An antibody Fv against a bacterial nuclease-domain protein

The surface this binder covers is made largely of loops: a turn near the target's N-terminus, a loop farther along the chain, and the C-terminal tail. The target is a bacterial Phage-Barnase-EndoU-ColicinE5/D-RelE like nuclease 3 domain-containing protein, possibly just one domain of it. All structures and binding effects here are model predictions, and experiments might show something different.

Target sequence: MHESVLSRNGVPIRLTDERWAHITEEHCELAGMRLEALETVSNPSRILAGGDGELLAVREISANKHLVVVYREFENDGFIITAFLTSKTKSLNGRTQLWPS

Starting heavy and light chains: VH: QVQLKESGPGLVAPSQSLSITCTVSGLSLRNNALNWVRQPPGKGLEWLGMIWYNDQTEYNSTLKSRLSISKDNSKSQIFLKMNSLQTIDDARYYCVRYNLATGALDYWGQGTLVTVSA VL: QAVVTQESALTTSPGETVTLTCRSSTGAITKSNNVNWVQEKPDHLFTGLIGATSRRLPGVPARFSGSLIGDKAALTITGAQTEDEAIYFCALALDKQWVFGGGTKLTVL

Computed backbone of the complex, before any changes:
């Protein structure tokens, strides 16, 4: 039904089957990468600020290919909103880096 | 309501070690990051280091050889140990929460004054 | 060692707009530096105002805003109030460390 991983801040972040299906409908290149998305939340290379309180966990999964997982974190729980692959690191580098500090 | 309260020895002899405790209420150390910051008398602020929920630490690189930060989740306490104190270490020492979600050093304790005197 | 520089003192009047700045010896300040602004009131009462360069913390009045202007970070108080008289520190995240500015004493007359 759903899986959770601890964020870099120790907060459980959930991903439901329904949410993953919506994500892969919008981003078909992510098919089969559910575990990589969860791993990116728990073990990112960096965490960036989104536009409206969301967080972006980023991890390079292969040369010039980055998995970005967008999530929300509340005091005691959170959830994955969406994810995508990108090679465009310049747009990521322009965001506030929340971790590592 | 969140409260951070530092307690320490007040007076320390030169070359001795400092131990300070921050007692935290209203937050769980199991999902929060905490920092130590000091302010020498009449001067600005100096960051000392931090500890993450999983005990990973980061330290001010110029002070790293003298610092140790640890915690006890069950007691809701964060600890600072600093070795080889000299008079330049006179300061008010603060416990500070880093809120990853906002990127902010948002909650500050009242601080505890430490004086190094011969 | 990175040095973060702020105005030592500024004076304003109630209702005026005042801008405090923060500069780094290492180069232009960017969003990656996660600029924080912190207010110190007597006696040693510290309160966070801004995180992530421009994000106002809960309970902070809307007159406070954080931004980047050129190569500096800025805290702008639009319509200063007498209770805004305080010392304001900026802090930058640099190489897994926090570096604080020297603080700006704001007087509101």
């Amino acid at each position: 039904m759903h899986e959770s991983v601890l964020s870099r801040n120790g907060v459980p972040i959930r991903l439901t089957d329904e949410r993953w299906a919506h994500i892969t409908e919008e981003h078909c290149e992510l098919a089969g990468m559910r575990l990589e998305a969860l791993e990116t939340v728990s073990n990112p290379s960096r965490i960036l600020a989104g536009g409206d309180g969301e967080l972006l966990a980023v991890r390079e999964i292969s040369a010039n290919k980055h998995l970005v997982v967008v999530y929300r974190e509340f005091e005691n729980d959170g959830f994955i909103i969406t994810a995508f692959l990108t090679s465009k690191t310049k747009s990521l580098n322009g965001r506030t880096q929340l971790w590592p500090s | 309501q969140v409260q951070l309260k530092e307690s320490g020895p007040g007076l320390v002899a030169p070359s001795q070690s400092l131990s300070i405790t921050c007692t935290v209420s209203g937050l769980s150390l199991r999902n929060n990051a905490l920092n130590w910051v000091r302010q020498p008398p009449g001067k600005g602020l100096e960051w000392l280091g931090m500890i993450w929920y999983n005990d990973q630490t980061e330290y001010n690189s110029t002070l790293k050889s003298r610092l140790s930060i640890s915690k006890d989740n069950s007691k809701s306490q964060i600890f600072l140990k600093m070795n080889s104190l000299q008079t330049i270490d006179d300061a008010r020492y603060y416990c500070v929460r880093y809120n990853l979600a906002t990127g902010a050093l948002d909650y500050w304790g009242q601080g505890t004054l430490v004086t190094v005197s011969a | 060692q990175a040095v973060v520089t702020q105005e030592s003192a500024l004076t304003t009047s109630p209702g005026e707009t005042v801008t405090l700045t923060c500069r780094s010896s290492t180069g232009a300040i960017t969003k990656s530096n996660n600029v924080n602004w912190v207010q110190e009131k007597p006696d040693h009462l510290f309160t966070g105002l801004i995180g992530a360069t421009s994000r106002r913390l809960p309970g902070v009045p809307a007159r406070f805003s954080g931004s980047l202007i050129g190569d500096k970070a800025a805290l702008t108080i639009t319509g200063a109030q007498t209770e805004d008289e305080a010392i304001y520190f900026c802090a930058l995240a640099l190489d897994k460390q926090w570096v604080f500015g020297g603080g700006t004493k704001l007087t509101v007359l």

Numbering runs sequentially along each chain and follows no antibody scheme. Binder residues are marked heavy-chain or light-chain, and all others belong to the target.

At the start, heavy-chain N31, W52, Y53 and Q56 gather around the turn from R8 to V11. Heavy-chain L100 lies against N9 and L98, while the light chain meets the tail at T96, P100 and S101. Each trial mutates the incumbent, meaning the best design so far, and is compared with it.

Could heavy-chain N99R with light-chain K96G cost the binder some of its grip on the target? No, the predicted grip tightens, and this variant becomes the incumbent. In CDR-H3, heavy-chain N99 has no lasting contact, whereas the long, positive arginine forms a salt bridge with E75. Heavy-chain R97 now pairs with E75 as well. In CDR-L3, glycine gives up the lysine's packing against P100 but keeps the main-chain hydrogen bond with S101. The charge pairing is a plausible source of the gain, though this trial cannot separate the mutations.

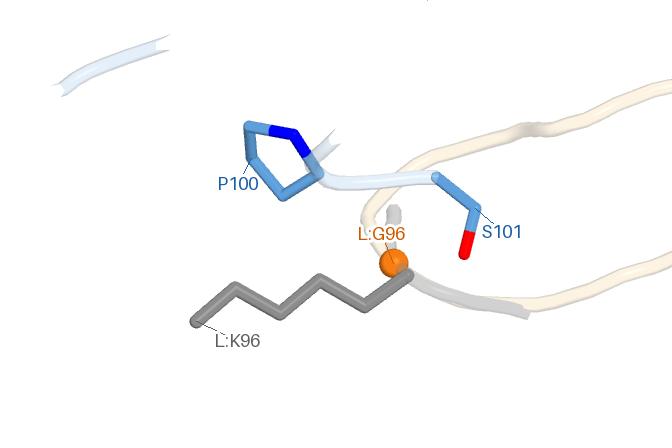
Light-chain K96G beside target P100 and S101, with the old side chain in gray, the new one in orange and target residues in blue. Only one of the repeated predictions is pictured each time, with dashes for its possible hydrogen bonds; the description keeps to bonds found in a majority of the models.

Where does the light-chain D95A variant land relative to the incumbent? On par in predicted binding, so it is not kept. Aspartate and alanine alike only graze S101 from CDR-L3, which suggests that this negative charge matters little. Heavy-chain R99 adds some packing against E75, to no evident benefit.

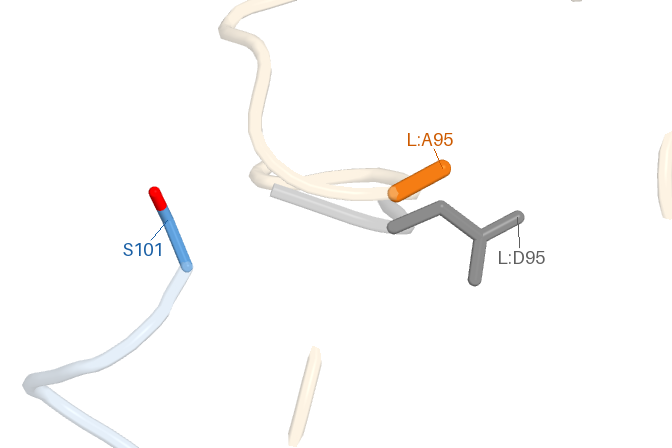
Light-chain D95A beside target S101.

In which direction does heavy-chain L100R push predicted binding? Sharply downward. The CDR-H3 leucine rests against N9 and L98, but with arginine the complex cannot be modelled reliably, so there are no new contacts to read. A long, charged side chain probably fits poorly in a partly hydrophobic spot that also lies near the positive R8.

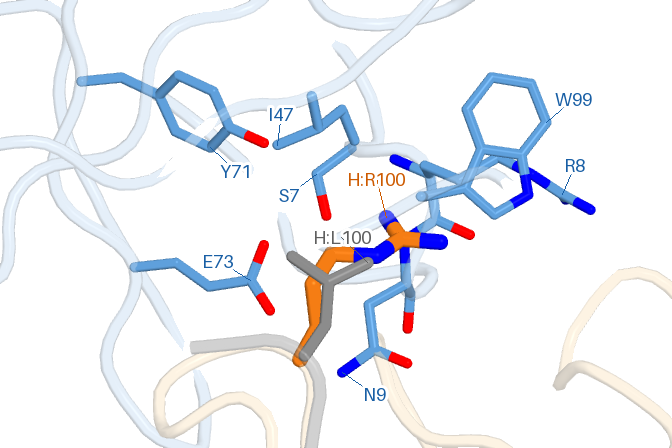
Heavy-chain L100R laid onto the earlier design's pose, with target residues including R8, N9, I47 and W99.

With heavy-chain R30L/L100F, does the binder become less sticky toward the target? Yes, it is predicted to be far less sticky. Heavy-chain position 30, in CDR-H1, only brushes N9 and G10 as either residue. The phenylalanine retains the leucine's contacts with N9 and L98 and also reaches R8, I47 and L55. Touching more of the target does not guarantee a better fit: the rigid ring may crowd the site, although either mutation could be responsible.

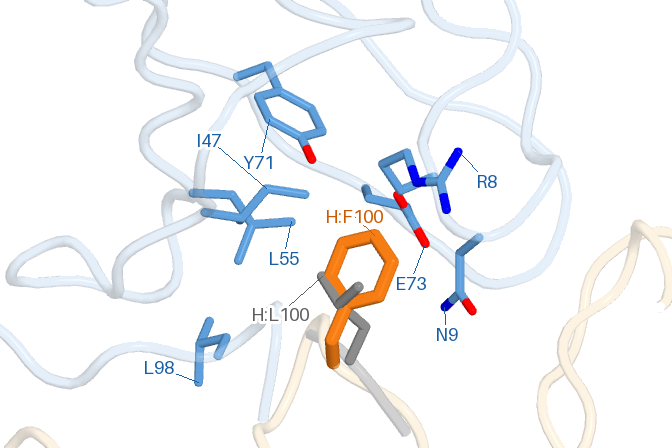
Heavy-chain L100F among target residues including R8, N9, I47, L55 and L98.

Could heavy-chain R99V weaken the binder's hold? Yes, the modelled hold loosens. Short, uncharged valine makes no lasting contact, and the salt bridge to E75 disappears. So do the bridge from heavy-chain R97 and the packing of light-chain K31 against T96. This single mutation supports the idea that the arginine contributes to the earlier gain, perhaps partly by positioning its neighbor.

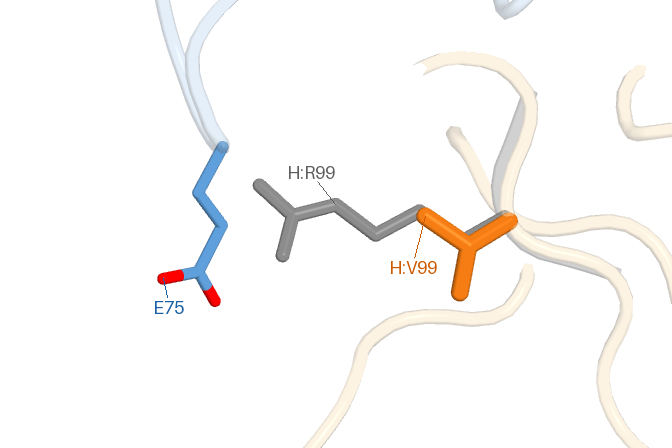
Heavy-chain R99V beside target E75.

Where does heavy-chain Y53I with light-chain K31F stand against the incumbent? Far below it in predicted binding. The CDR-H2 tyrosine covers R8, N9 and G10, while isoleucine misses G10. In CDR-L1, phenylalanine preserves the hydrogen bond from the binder's backbone to T96 but loses the lysine's packing there. The links from heavy-chain N31 to N76 and heavy-chain R97 to E75 also go. New contacts, from heavy-chain E58 to S101 and heavy-chain L100 to W99, apparently do not compensate, and the blame cannot be assigned to one mutation.

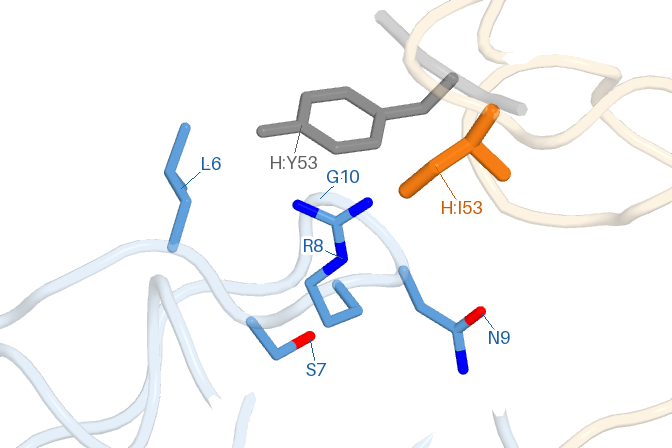
Heavy-chain Y53I beside target L6, S7, R8, N9 and G10.

Which way does heavy-chain R97Y/A101T move predicted binding? Downward. Both sites are in CDR-H3. Threonine, like alanine, scarcely reaches L55 and E73, but the neutral tyrosine loses the arginine's salt bridge with E75, and heavy-chain R99 loses its bridge too. Heavy-chain S28 and N31 settle against E75 instead, while heavy-chain N31 lets go of N76 and heavy-chain Y53 of R8. The lost charge pairing is the likeliest explanation, though the threonine is not tested alone.

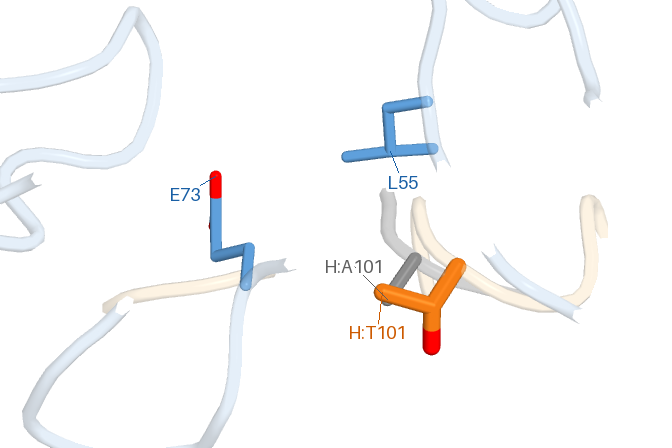
Heavy-chain A101T beside target L55 and E73.

Does light-chain W98K make the binder less sticky? No, it is predicted to be about equally sticky, and the incumbent stays. The CDR-L3 tryptophan hardly meets S101, whereas lysine hydrogen-bonds to it. Heavy-chain Y98 gains packing on S101 and heavy-chain R99 on E75. In exchange, light-chain A93 and G96 lose their contacts with S101, and light-chain K31 its packing on T96. The gains and losses seem to cancel.

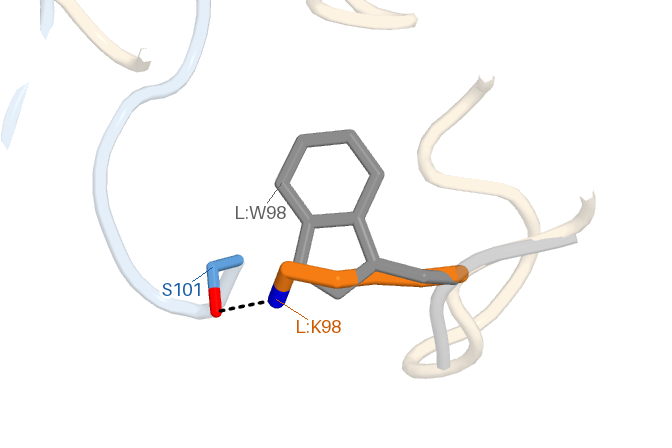
Light-chain W98K beside target S101.

Could heavy-chain R30S/L100F cost the binder some grip? Yes, the computed grip loosens. The serine only skims G10. The phenylalanine presses against R8, N9, I47, L55 and W99 but leaves L98, and heavy-chain N31 loses its hydrogen bond to the backbone of E75. Both variants containing this ring fall behind, which casts suspicion on its bulk. Both also remove heavy-chain R30, however, so the cause remains open.

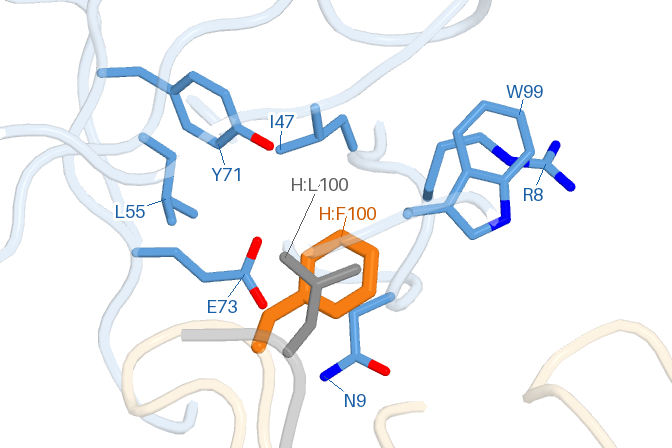
Heavy-chain L100F among target residues including R8, N9, I47, L55 and W99.

Where does the heavy-chain Y53L variant land relative to the incumbent? Far below it, by prediction. No dependable pose emerges once leucine replaces the tyrosine that lies across R8, N9 and G10. With no second mutation involved, this suggests that hydrophobicity alone is not enough here. Tyrosine's flat ring and polar hydroxyl may suit this polar turn better than a branched aliphatic group does.

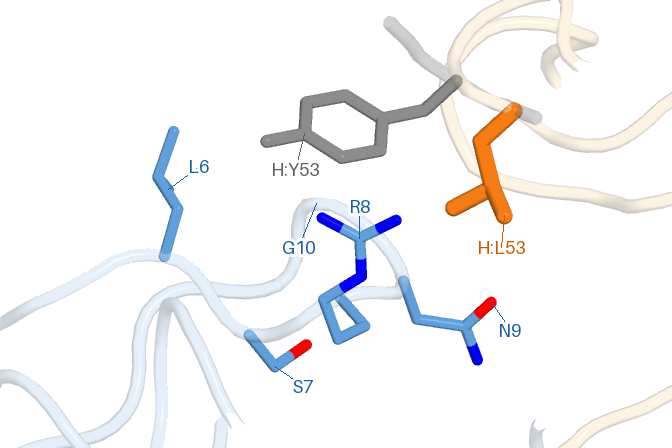
Heavy-chain Y53L beside target L6, S7, R8, N9 and G10.

In which direction does heavy-chain Y53E with light-chain L94I push predicted binding? It stays roughly put, and neither mutation is kept. Glutamate gives up G10 but still lies against N9 and forms a salt bridge with R8. In CDR-L3, the isoleucine loses the leucine's faint touch on S101. Heavy-chain R99 and L100 gain packing on E75 and W99 respectively, while heavy-chain N31 loses its hydrogen bonds to E75 and N76, and light-chain A93 leaves S101. Charge pairing with R8 may make up for the missing ring, something neither leucine nor isoleucine can offer.

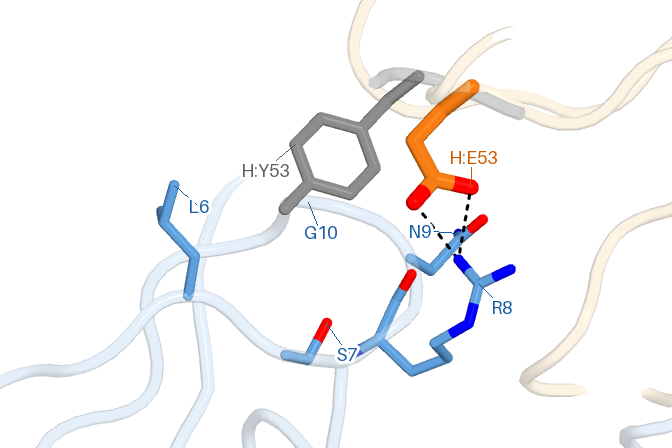
Heavy-chain Y53E beside target L6, S7, R8, N9 and G10.

With heavy-chain L100S and light-chain A93T, does the binder become less sticky? Yes, far less sticky in the prediction. The original leucine contacts N9 and L98, and the CDR-L3 alanine contacts S101, but the variant cannot be placed on the target with confidence. Serine may leave the leucine's space unfilled, or threonine may crowd the tail. Every variant that replaces this leucine fares worse, consistent with a need for a medium-sized hydrophobic side chain.

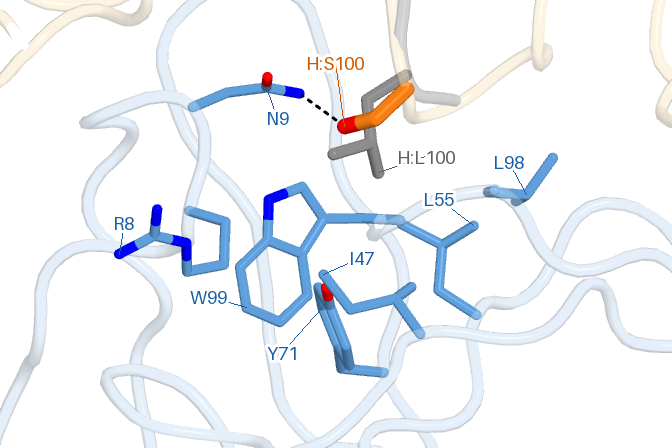
Heavy-chain L100S with target residues including R8, N9, I47, L55 and L98.

Could heavy-chain N54D loosen the binder's grip? No, the predicted grip tightens, and this variant takes over as the incumbent. The CDR-H2 asparagine is only marginally in contact with R8. Aspartate is nearly the same shape but negative, and forms a salt bridge with it. Heavy-chain E58 also gains a hydrogen bond to S101, while light-chain K31 and A93 lose their packing on T96 and S101. The mutation acts alone, and the new charge pair is its most direct explanation.

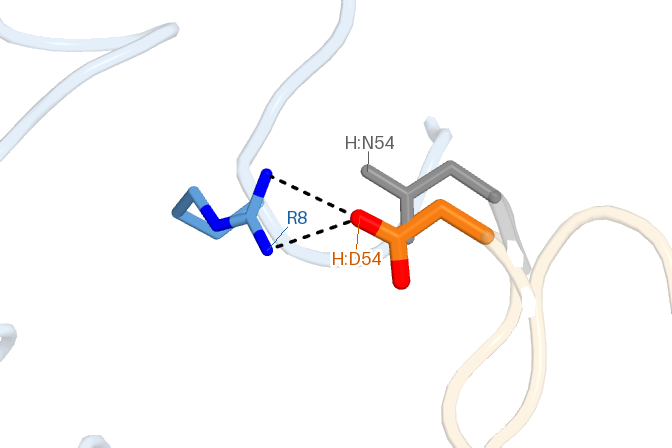
Heavy-chain N54D beside target R8.

Where does heavy-chain Q56E with light-chain A93G land relative to this incumbent? Far above it in predicted binding, and both mutations are carried forward. The mutated residues' own contacts explain little: heavy-chain position 56, in CDR-H2, now only grazes R8 as either residue, and light-chain position 93 does likewise with S101. The visible gain is in main-chain hydrogen bonds, which join light-chain K31 to T96, light-chain S32 to Q97 and light-chain L94 to S101. Heavy-chain E58 releases S101, heavy-chain L100 releases I47, and light-chain A52 releases T96. Glycine may let the tail settle against the light chain, and glutamate may attract R8 from a distance, but neither can be credited alone.

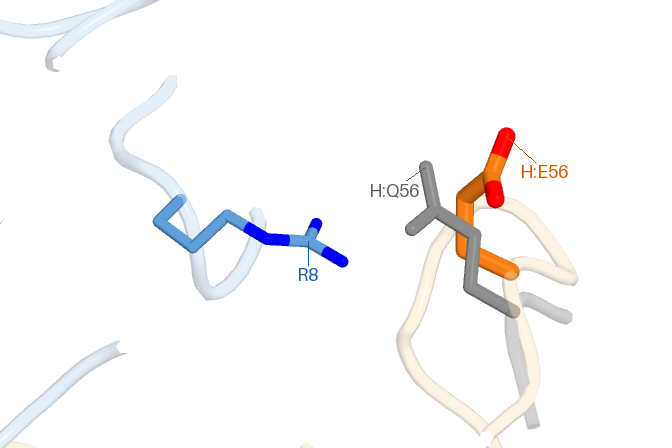
Heavy-chain Q56E beside target R8.

Which way does heavy-chain N32D push predicted binding? Steeply downward. This CDR-H1 asparagine lightly touches N9 and E75, and aspartate keeps only the touch on N9. Next door, heavy-chain N31 loses its packing on G10 and V11 and its hydrogen bond to N76, although light-chain G96 regains a main-chain bond with S101. The same substitution that helps beside R8 here puts a negative charge near E73 and E75, and repulsion probably disturbs the loop.

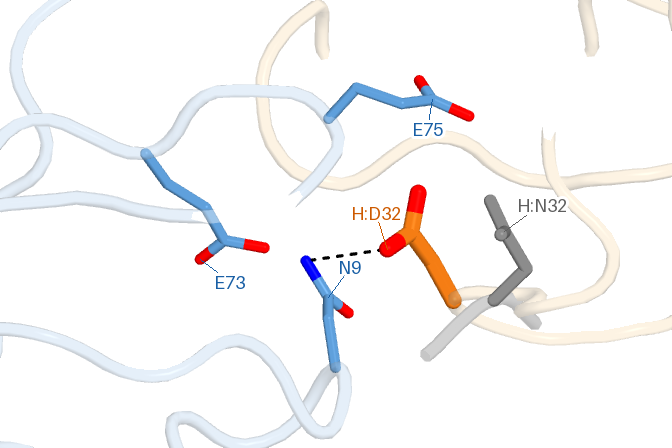
Heavy-chain N32D beside target N9, E73 and E75.

The best design overall carries heavy-chain N54D/Q56E/N99R and light-chain A93G/K96G. It is predicted to bind far better than the starting design, and its interface is modelled with confidence.

Final heavy and light chains: VH: QVQLKESGPGLVAPSQSLSITCTVSGLSLRNNALNWVRQPPGKGLEWLGMIWYDDETEYNSTLKSRLSISKDNSKSQIFLKMNSLQTIDDARYYCVRYRLATGALDYWGQGTLVTVSA VL: QAVVTQESALTTSPGETVTLTCRSSTGAITKSNNVNWVQEKPDHLFTGLIGATSRRLPGVPARFSGSLIGDKAALTITGAQTEDEAIYFCALGLDGQWVFGGGTKLTVL

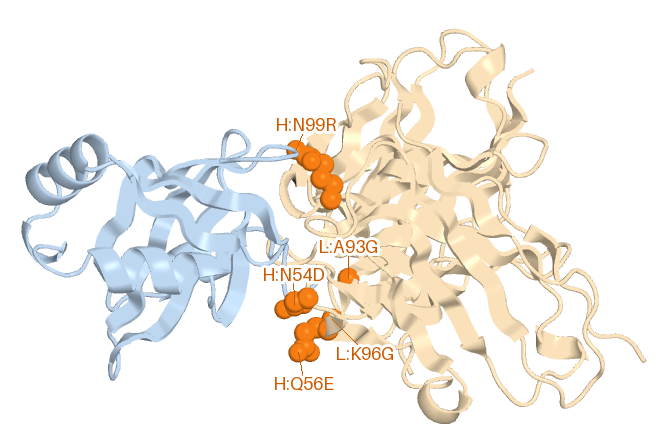
The whole final complex, with the target in pale blue, the binder in pale orange and the side chains that differ from the start as orange spheres.

The predictions favor a binder that matches the target's charges locally. R8 calls for an acidic partner at heavy-chain position 54, with heavy-chain W52 and Y53 packed alongside, and E75 calls for arginines at heavy-chain positions 97 and 99. Heavy-chain N31 holds the stretch from N9 to V11 and bonds to N76, while leucine at heavy-chain position 100 suits L98. The tail is held largely through backbone hydrogen bonds, involving heavy-chain Y98 and light-chain K31, S32 and L94. The favored design also has glutamate at heavy-chain position 56 and glycines at light-chain positions 93 and 96, although their separate contributions are unknown.

The predictions argue against an acid at heavy-chain position 32, branched aliphatic residues at heavy-chain position 53, and removing either arginine that pairs with E75. They also disfavor arginine at heavy-chain position 100 and, less certainly, phenylalanine or serine there.